# Reading the interface between a minibinder and a BLUF domain protein

The target is a BLUF domain-containing protein from Leeuwenhoekiella sp.: MEVLHTICYISKANPSLSEDEIQLLFEQVNQCNQVLGITGFLTYSFGRFFQVLEGNPKHILPLFENKIKEDQRHTEIFEVYNRSTPHQVFLKYNSKFKVVTQKEELQNIEKYLLAHRAAENSEKISRLLKPFLFFD

The starting binder is a 66-residue minibinder: NKKKKKKKLKKINEKFMDMKIKAFKELQKQGFSEEGAEKYDKALEKLRKERKKAQKEVEEEYEKLQ

Here is the predicted structure of the unmutated complex.
């Protein structure tokens, strides 16, 4: 049985990033993670990135340690969850990694996570998602 | 001064985002207990109301300049 891995983190975006540079970051992350078979999502609001990475530890661990943690486009990386997991929670929700910037898409993710609360990381992810949802 | 208004609103939203993240870190420090989760939900609702008030004050300030 193949062992999987999940990393969930938040970070502070480099304040010098333009909107165009953030869009380029989104495209790069989306393409890289999809090629590696990583599921999950990346979202951004008001200076903060929030990302969930699920998949093969042979891809996820070097990506996080050698690229994500060294990326100068963000700082203050706070690891919410970083451990082996038995399956990819987001595989049934989205067959590919996805960048999510729309409120409605984030609400759909929250709804999905509440329906799958049995997975330990689902509750932590849903609680952290709330700051990114409330802009009213 | 539409650009200055947008910049002020952006800074308000970034400040409140930081405060919401700090509240989440406290919940995690408490082990995601049910009591901690209720306190977190109440803190987010309070911050939402405070942010709306701060946003309204900025919008009223720039409305007077029109």
């Amino acid at each position: 049985m193949e062992v999987l891995h999940t990393i969930c983190y938040i970070s502070k975006a480099n304040p010098s990033l333009s909107e165009d540079e953030i869009q380029l970051l989104f495209e790069q992350v989306n393409q890289c993670n999809q090629v590696l078979g990583i599921t999950g999502f990346l979202t951004y609001s008001f200076g903060r990135f929030f990302q969930v990475l699920e998949g093969n530890p042979k891809h996820i661990l070097p990506l996080f340690e050698n690229k994500i943690k060294e990326d100068q486009r963000h700082t203050e990386i706070f690891e919410v969850y970083n451990r082996s997991t038995p399956h990819q929670v987001f595989l049934k929700y989205n067959s590919k990694f996805k960048v999510v910037t729309q409120k409605e898409e984030l609400q759909n993710i929250e709804k999905y996570l509440l329906a799958h609360r049995a997975a330990e990381n689902s509750e932590k992810i849903s609680r952290l998602l709330k700051p990114f949802l409330f802009f009213d | 001064n539409k650009k200055k208004k947008k910049k002020k609103l952006k800074k308000i939203n970034e400040k409140f985002m930081d405060m919401k993240i700090k509240a989440f870190k406290e919940l995690q420090k408490q082990g995601f207990s049910e009591e901690g989760a209720e306190k977190y939900d109440k803190a987010l609702e309070k911050l939402r109301k405070e942010r709306k008030k701060a946003q309204k004050e900025v919008e009223e300030e720039y409305e007077k300049l029109q």

The site on the target combines strand residues, including Ile10, Arg48, Phe78 and Val80, with the loop residue Phe46 and a largely helical stretch from Glu123 to Asp136. The binder meets it with two helices and their connecting loop.

All structures and effects on binding here come from computation, with nothing measured in a laboratory. Each variant carries substitutions in the binder and is compared with the parent, the best design so far.

## 1. Gln28Met, Tyr40Lys and Leu44Phe

Is there any binding penalty from these substitutions? Yes, a large one is predicted. Met28 keeps glutamine's contacts with target Phe78 and Val80, and Phe44 lies against target Lys130 and Pro131. Lys40, however, gives up tyrosine's packing and backbone hydrogen bond with target Arg127, and binder Asp41 loses its salt bridge to that arginine. Position 40 is the likely culprit, though it is not isolated here.

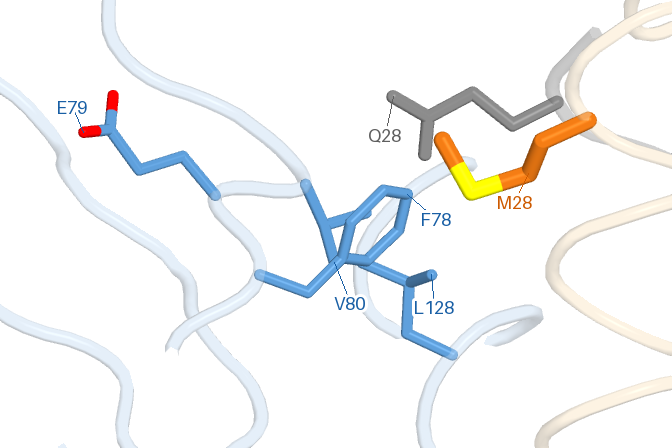
Gln28Met beside target Phe78, Val80 and Leu128, with the old side chain gray, the new one orange and target residues blue. Dashes in these pictures mark polar contacts in a single prediction; the text counts only contacts that most of the models share.

## 2. Tyr40Arg

Does Tyr40Arg improve or worsen binding? It greatly worsens predicted binding, this time with no other substitution to blame. Tyrosine's ring and hydrogen bond give way to a positive charge beside target Arg127, and the salt bridge from binder Asp41 disappears again. Lost packing and charge repulsion probably both contribute.

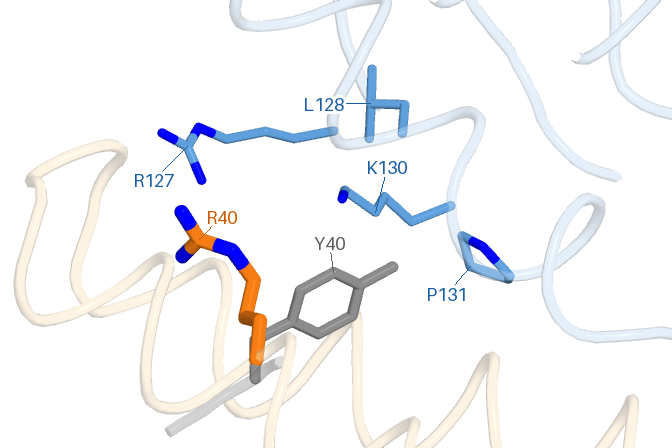
Tyr40Arg with target Arg127, Lys130 and Pro131.

## 3. Lys25Leu

Does the Lys25Leu variant hold onto the target as well as before? Yes, about as well in the model. Leucine on the first helix keeps the contact with target Phe78 and reaches Ile10, but binder Ile21 loses that same partner, so the gain may be only an exchange. The parent stays.

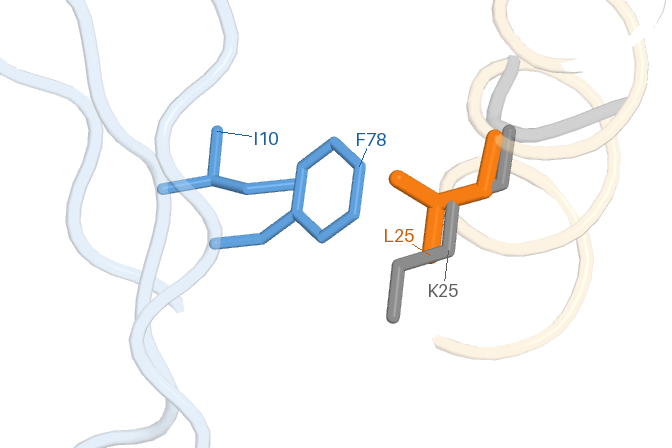
Lys25Leu with target Ile10 and Phe78.

## 4. Leu44Gln

Is Leu44Gln predicted to strengthen or weaken binding? Neither; it stays about the same. Leucine on the second helix rests against target Lys130, whereas the polar glutamine only grazes Pro131. That leucine contact appears dispensable in this parent.

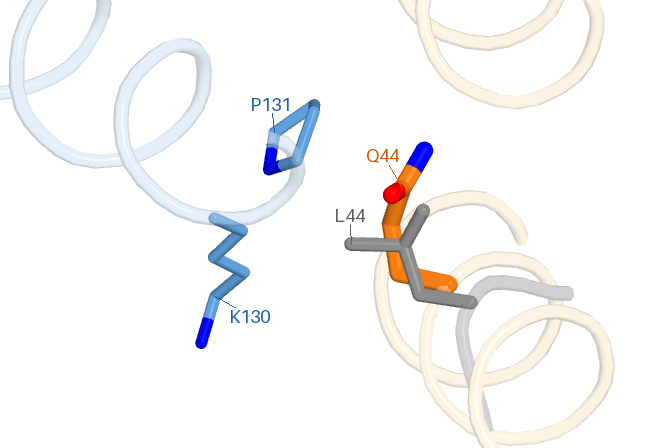
Leu44Gln with target Lys130 and Pro131.

## 5. Glu14Trp, Lys20Val and Arg51His

Is this variant worth pursuing? No, it is expected to bind worse. Trp14 spreads beyond target Phe46 to Lys12, Pro15 and Gly47. Val20 touches target Pro131 and Phe135 but lacks lysine's hydrogen bond to the Phe134 backbone. His51 stays against target Phe135 while losing arginine's backbone hydrogen bond there and its salt bridge to Asp136. Broader contact is evidently no guarantee, and we cannot single out a cause.

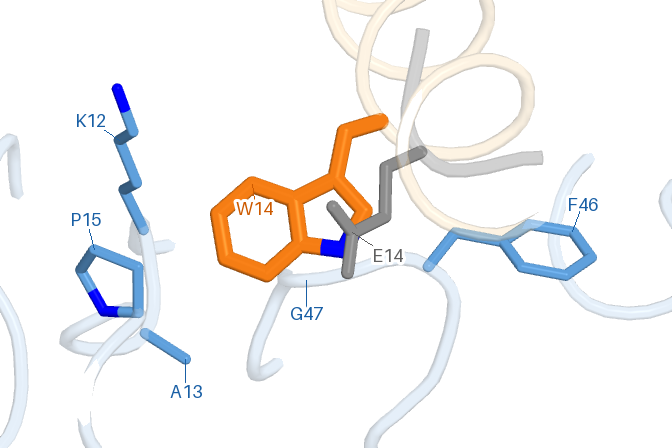
Glu14Trp with target Lys12, Pro15, Phe46 and Gly47.

## 6. Arg48His

Is Arg48His in the binder likely to gain or lose affinity? Likely neither. The arginine only brushes target Asp136, and histidine merely brushes Asp136 and Phe134, so there is little interaction to lose or gain.

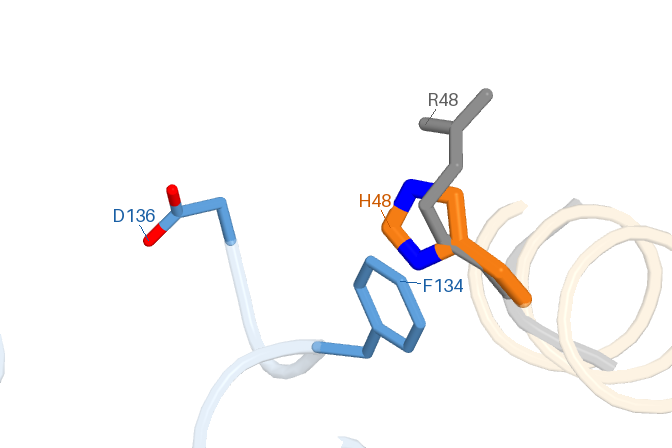
Binder Arg48His with target Phe134 and Asp136.

## 7. Glu14Leu

Does Glu14Leu carry a binding penalty? None is predicted, and no bonus either. Leucine might seem a better neighbor for an aromatic ring, but it simply takes over glutamate's contact with target Phe46. The starting design remains the parent.

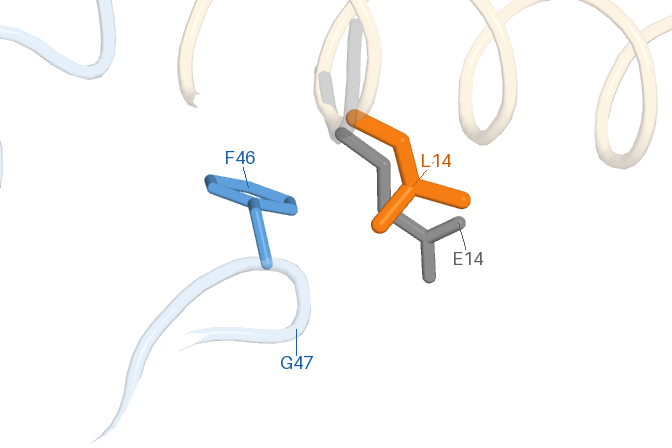
Glu14Leu with target Phe46 and Gly47.

## 8. Gln28Met and Phe32Tyr

Does this pair improve or worsen binding? It improves predicted binding. Met28 keeps target Phe78 and Val80, which suit its flexible nonpolar chain, and adds Lys124. In the binder's loop, Tyr32 retains phenylalanine's contact with target Lys124, reaches Glu123 and hydrogen-bonds to Arg127. Either substitution could account for the gain, and both pass into the new parent.

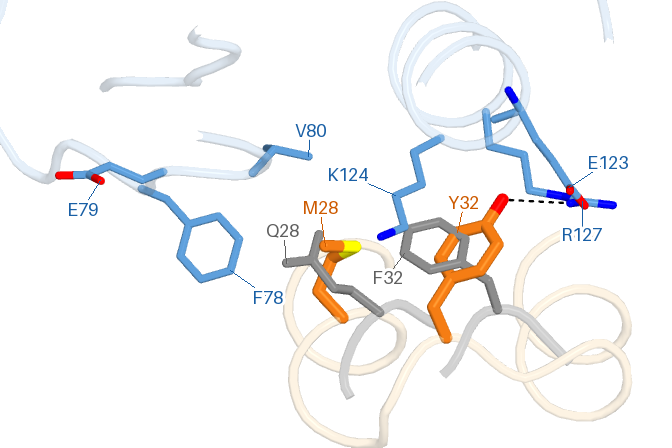
Gln28Met and Phe32Tyr with target Phe78, Val80, Glu123, Lys124 and Arg127.

## 9. Lys52Asn

Does the binder hold on as well with Lys52Asn? Yes, according to the model. Lysine on the second helix touches target Asp136, while the shorter asparagine finds no lasting partner. This peripheral contact seems to matter little.

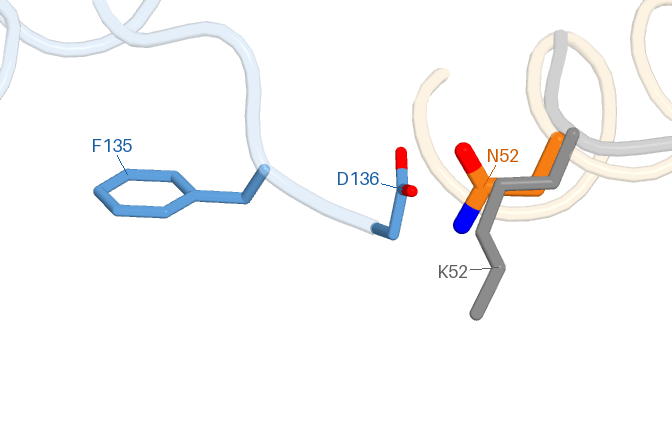
Lys52Asn with target Phe135 and Asp136.

## 10. Met17Ile and Arg51Gln

Are these substitutions predicted to strengthen or weaken binding? Neither, to any clear degree. Ile17 preserves methionine's contacts with target Ser45, Arg48, Pro131 and Phe132, though not Phe46. Gln51 gives up the hydrogen bond to target Phe135 and the salt bridge to Asp136. Those bonds look dispensable here, which makes their loss a doubtful explanation for variant 5.

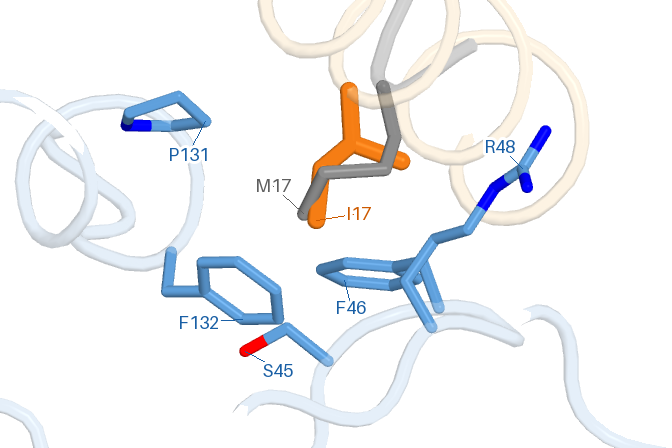
Met17Ile with target Ser45, Phe46, Arg48, Pro131 and Phe132.

## 11. Lys20His and Met28Phe

Is this pair worth pursuing? No, predicted binding is weaker. His20 extends lysine's contact with target Pro131 to Phe134 and Phe135, and Phe28 keeps methionine's partners, while binder Ile21 slips away from target Pro131 and Phe132. A rigid ring may fit poorly at 28, or histidine may be too polar at 20; the contacts do not settle it.

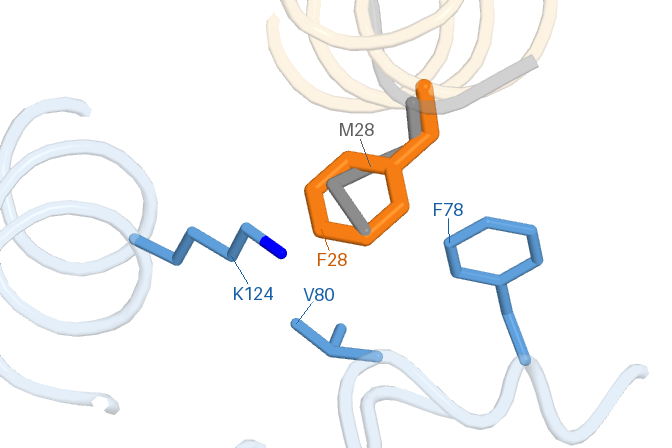
Met28Phe with target Phe78, Val80 and Lys124.

## 12. Ala37Glu and Lys52Gln

Is this variant likely to gain or lose affinity? It probably holds steady. Glu37 adds a salt bridge to alanine's contact with target Arg127, and Gln52 hydrogen-bonds to target Asp136 where lysine only touched it. Meanwhile binder Met28 loses target Val80. The new bonds may be offset by lost packing, or worth little in competition with water.

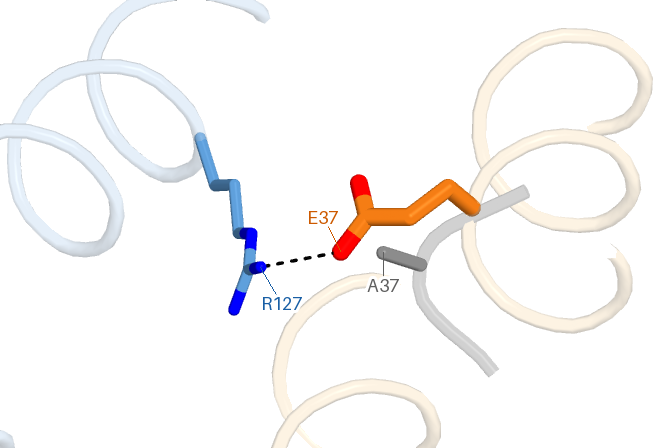
Ala37Glu with target Arg127.

## 13. Glu14Ala and Lys20Leu

Is there a binding penalty from this pair? The model shows neither penalty nor bonus. Ala14 all but leaves target Phe46, while Leu20 reaches past target Pro131 to Phe134 and Phe135. A loss may cancel a gain, or both may be minor. Variant 8 is still the parent.

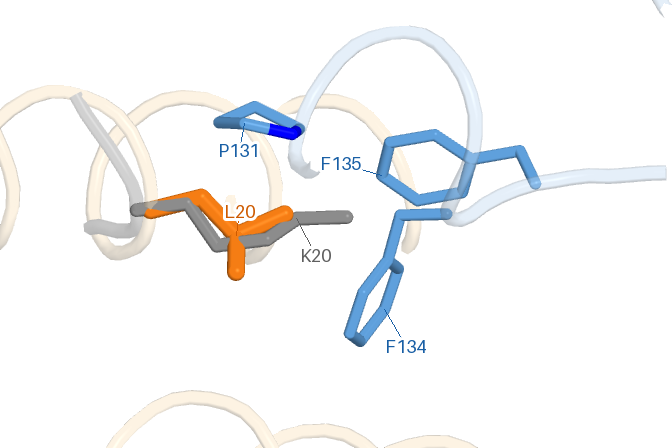
Lys20Leu with target Pro131, Phe134 and Phe135.

## 14. Lys20Phe

Does Lys20Phe improve or worsen binding? The computed binding improves, and this becomes the parent. Where lysine touches only target Pro131, phenylalanine also meets Phe134 and Phe135, and binder Leu44 and Arg48 now rest on target Phe134 too. A large nonpolar ring plausibly suits this patch of proline and aromatic side chains. Histidine and leucine reach the same residues without a gain, but each comes with a second substitution, which clouds the comparison.

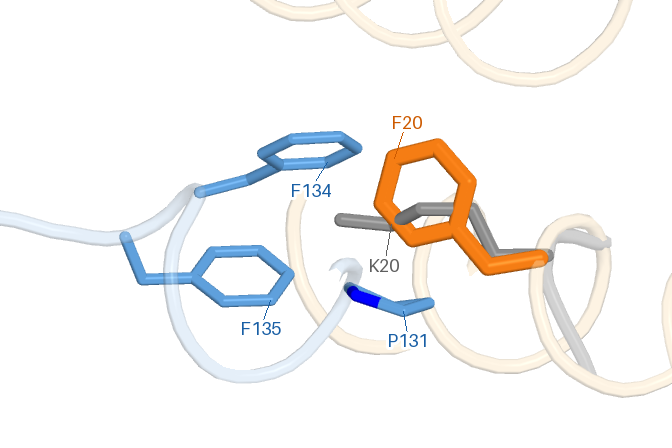
Lys20Phe with target Pro131, Phe134 and Phe135.

## 15. Glu14Tyr, Leu44Ile and Arg48Asn

Does this variant hold on as well as its parent? Yes, and better still in the prediction, so all three substitutions are carried forward. Tyr14 adds target Gly47 to the contact with Phe46. Ile44 keeps leucine's partners, target Lys130, Pro131 and Phe134, and Asn48 stays against target Phe134. Aromatic packing at 14 or less positive charge at 48 might help, but the contacts change little and no substitution can claim the credit alone.

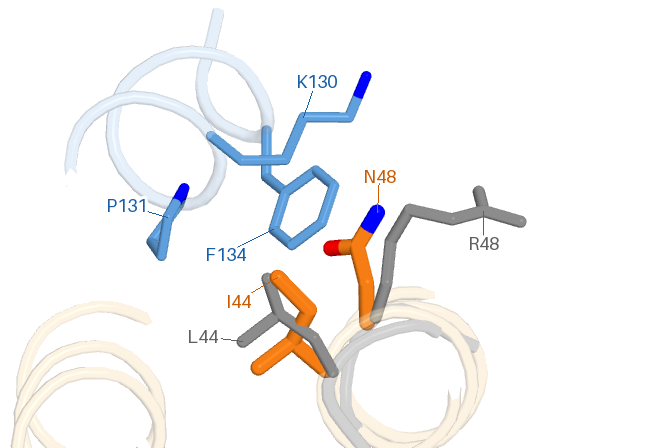
Binder Leu44Ile and Arg48Asn with target Lys130, Pro131 and Phe134.

## 16. Asn13Ser and Glu45Gln

Is this pair predicted to strengthen or weaken binding? Neither. Ser13 still touches target Phe46 and Phe135, and Gln45 still touches target Phe134. Shortening the first side chain and neutralizing the second leaves their partners unchanged.

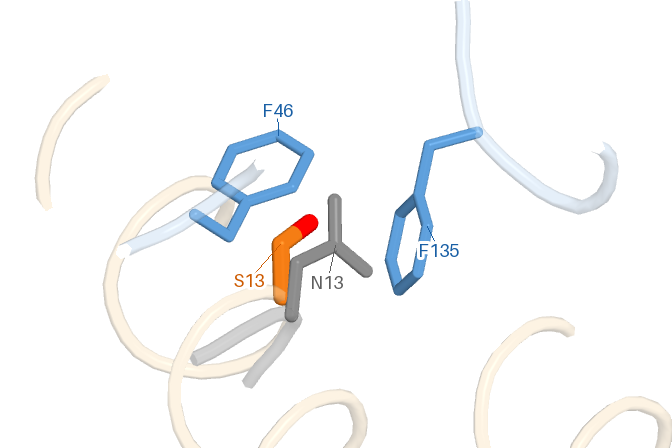
Asn13Ser with target Phe46 and Phe135.

## 17. Tyr32Trp

Is Tyr32Trp worth pursuing? Not for binding, which is predicted to stay level. Tryptophan loses tyrosine's hydrogen bond to target Arg127 but lies across Glu123, Lys124 and Arg127. The hydrogen bond is therefore not essential, perhaps because the broader ring compensates.

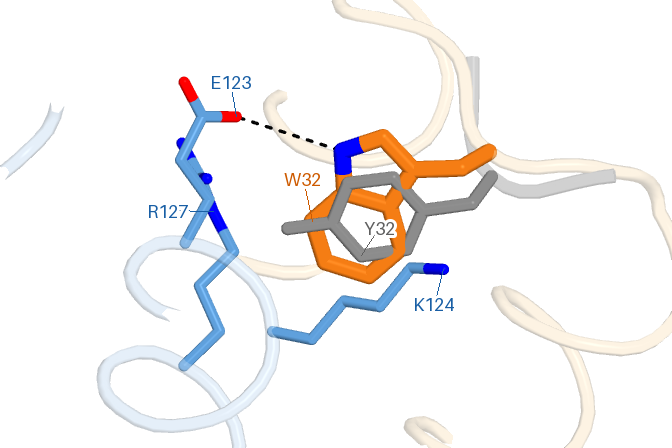
Tyr32Trp with target Glu123, Lys124 and Arg127.

## 18. Asn13Lys

Is Asn13Lys likely to gain or lose affinity? Likely neither. Lysine meets target Phe46 and Phe135 just as asparagine does, although binder Lys10 lets go of target Phe46. Position 13 appears to accept polar side chains of quite different lengths.

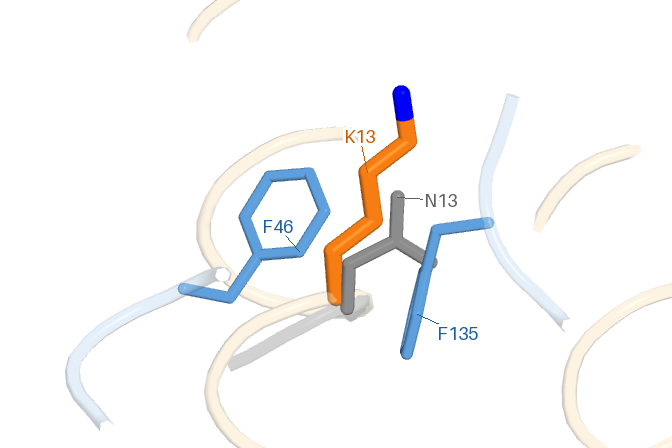
Asn13Lys with target Phe46 and Phe135.

## 19. Phe20Val and Tyr32Arg

Do these substitutions carry a binding penalty? Yes, the model predicts one. Val20 keeps target Pro131 but cannot reach Phe134 and Phe135. Arg32 forms a salt bridge with target Glu123, yet replaces the hydrogen bond to Arg127 with a nearby positive charge. Either could hurt, and the parent stays.

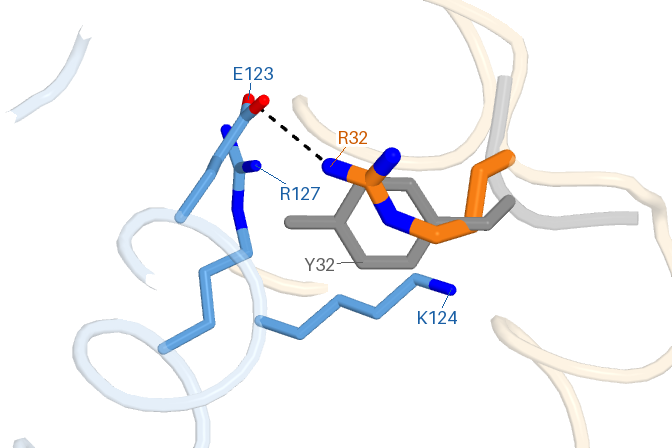
Tyr32Arg with target Glu123, Lys124 and Arg127.

## What this target wants from a binder

The best design is variant 15, which combines Glu14Tyr, Lys20Phe, Gln28Met, Phe32Tyr, Leu44Ile and Arg48Asn. Its interface is modelled with confidence, and it is predicted to bind far better than the starting design.

Its sequence is: NKKKKKKKLKKINYKFMDMFIKAFKELMKQGYSEEGAEKYDKAIEKLNKERKKAQKEVEEEYEKLQ

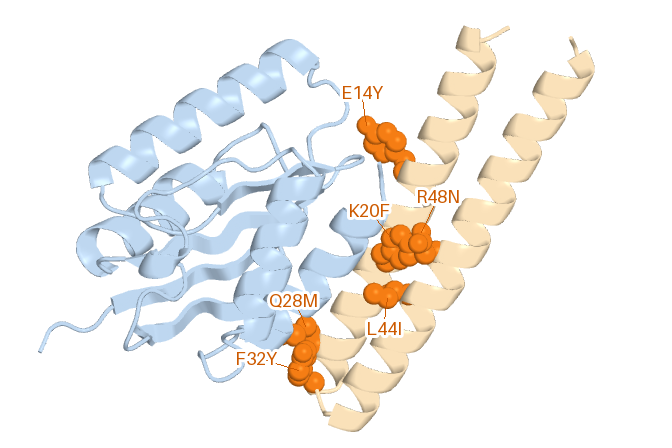
The final complex, with the target pale blue, the binder pale orange and side chains that differ from the start as orange spheres.

The predictions favor aromatic side chains on the binder around target Arg127: tyrosine at 40, beside the salt bridge from Asp41, and tyrosine or tryptophan at 32. They also favor phenylalanine at binder position 20, against target Pro131, Phe134 and Phe135.

Along the binder's first helix, Met17, Ile21, Phe24 and Met28 supply nonpolar packing, and Asp18 pairs with target Arg48, although positions 18, 21 and 24 are never varied. Met28 and Tyr32 are supported as a pair, and Tyr14, Ile44 and Asn48 only as a group. Binder positions 13, 25, 37, 45, 51 and 52 tolerate at least some change.

Above all, the predictions argue against replacing binder Tyr40 with a positive residue. They caution more tentatively against arginine at 32, valine or histidine at 20 and phenylalanine at 28, each seen only alongside other substitutions. An added salt bridge or a wider contact does not by itself promise better predicted binding.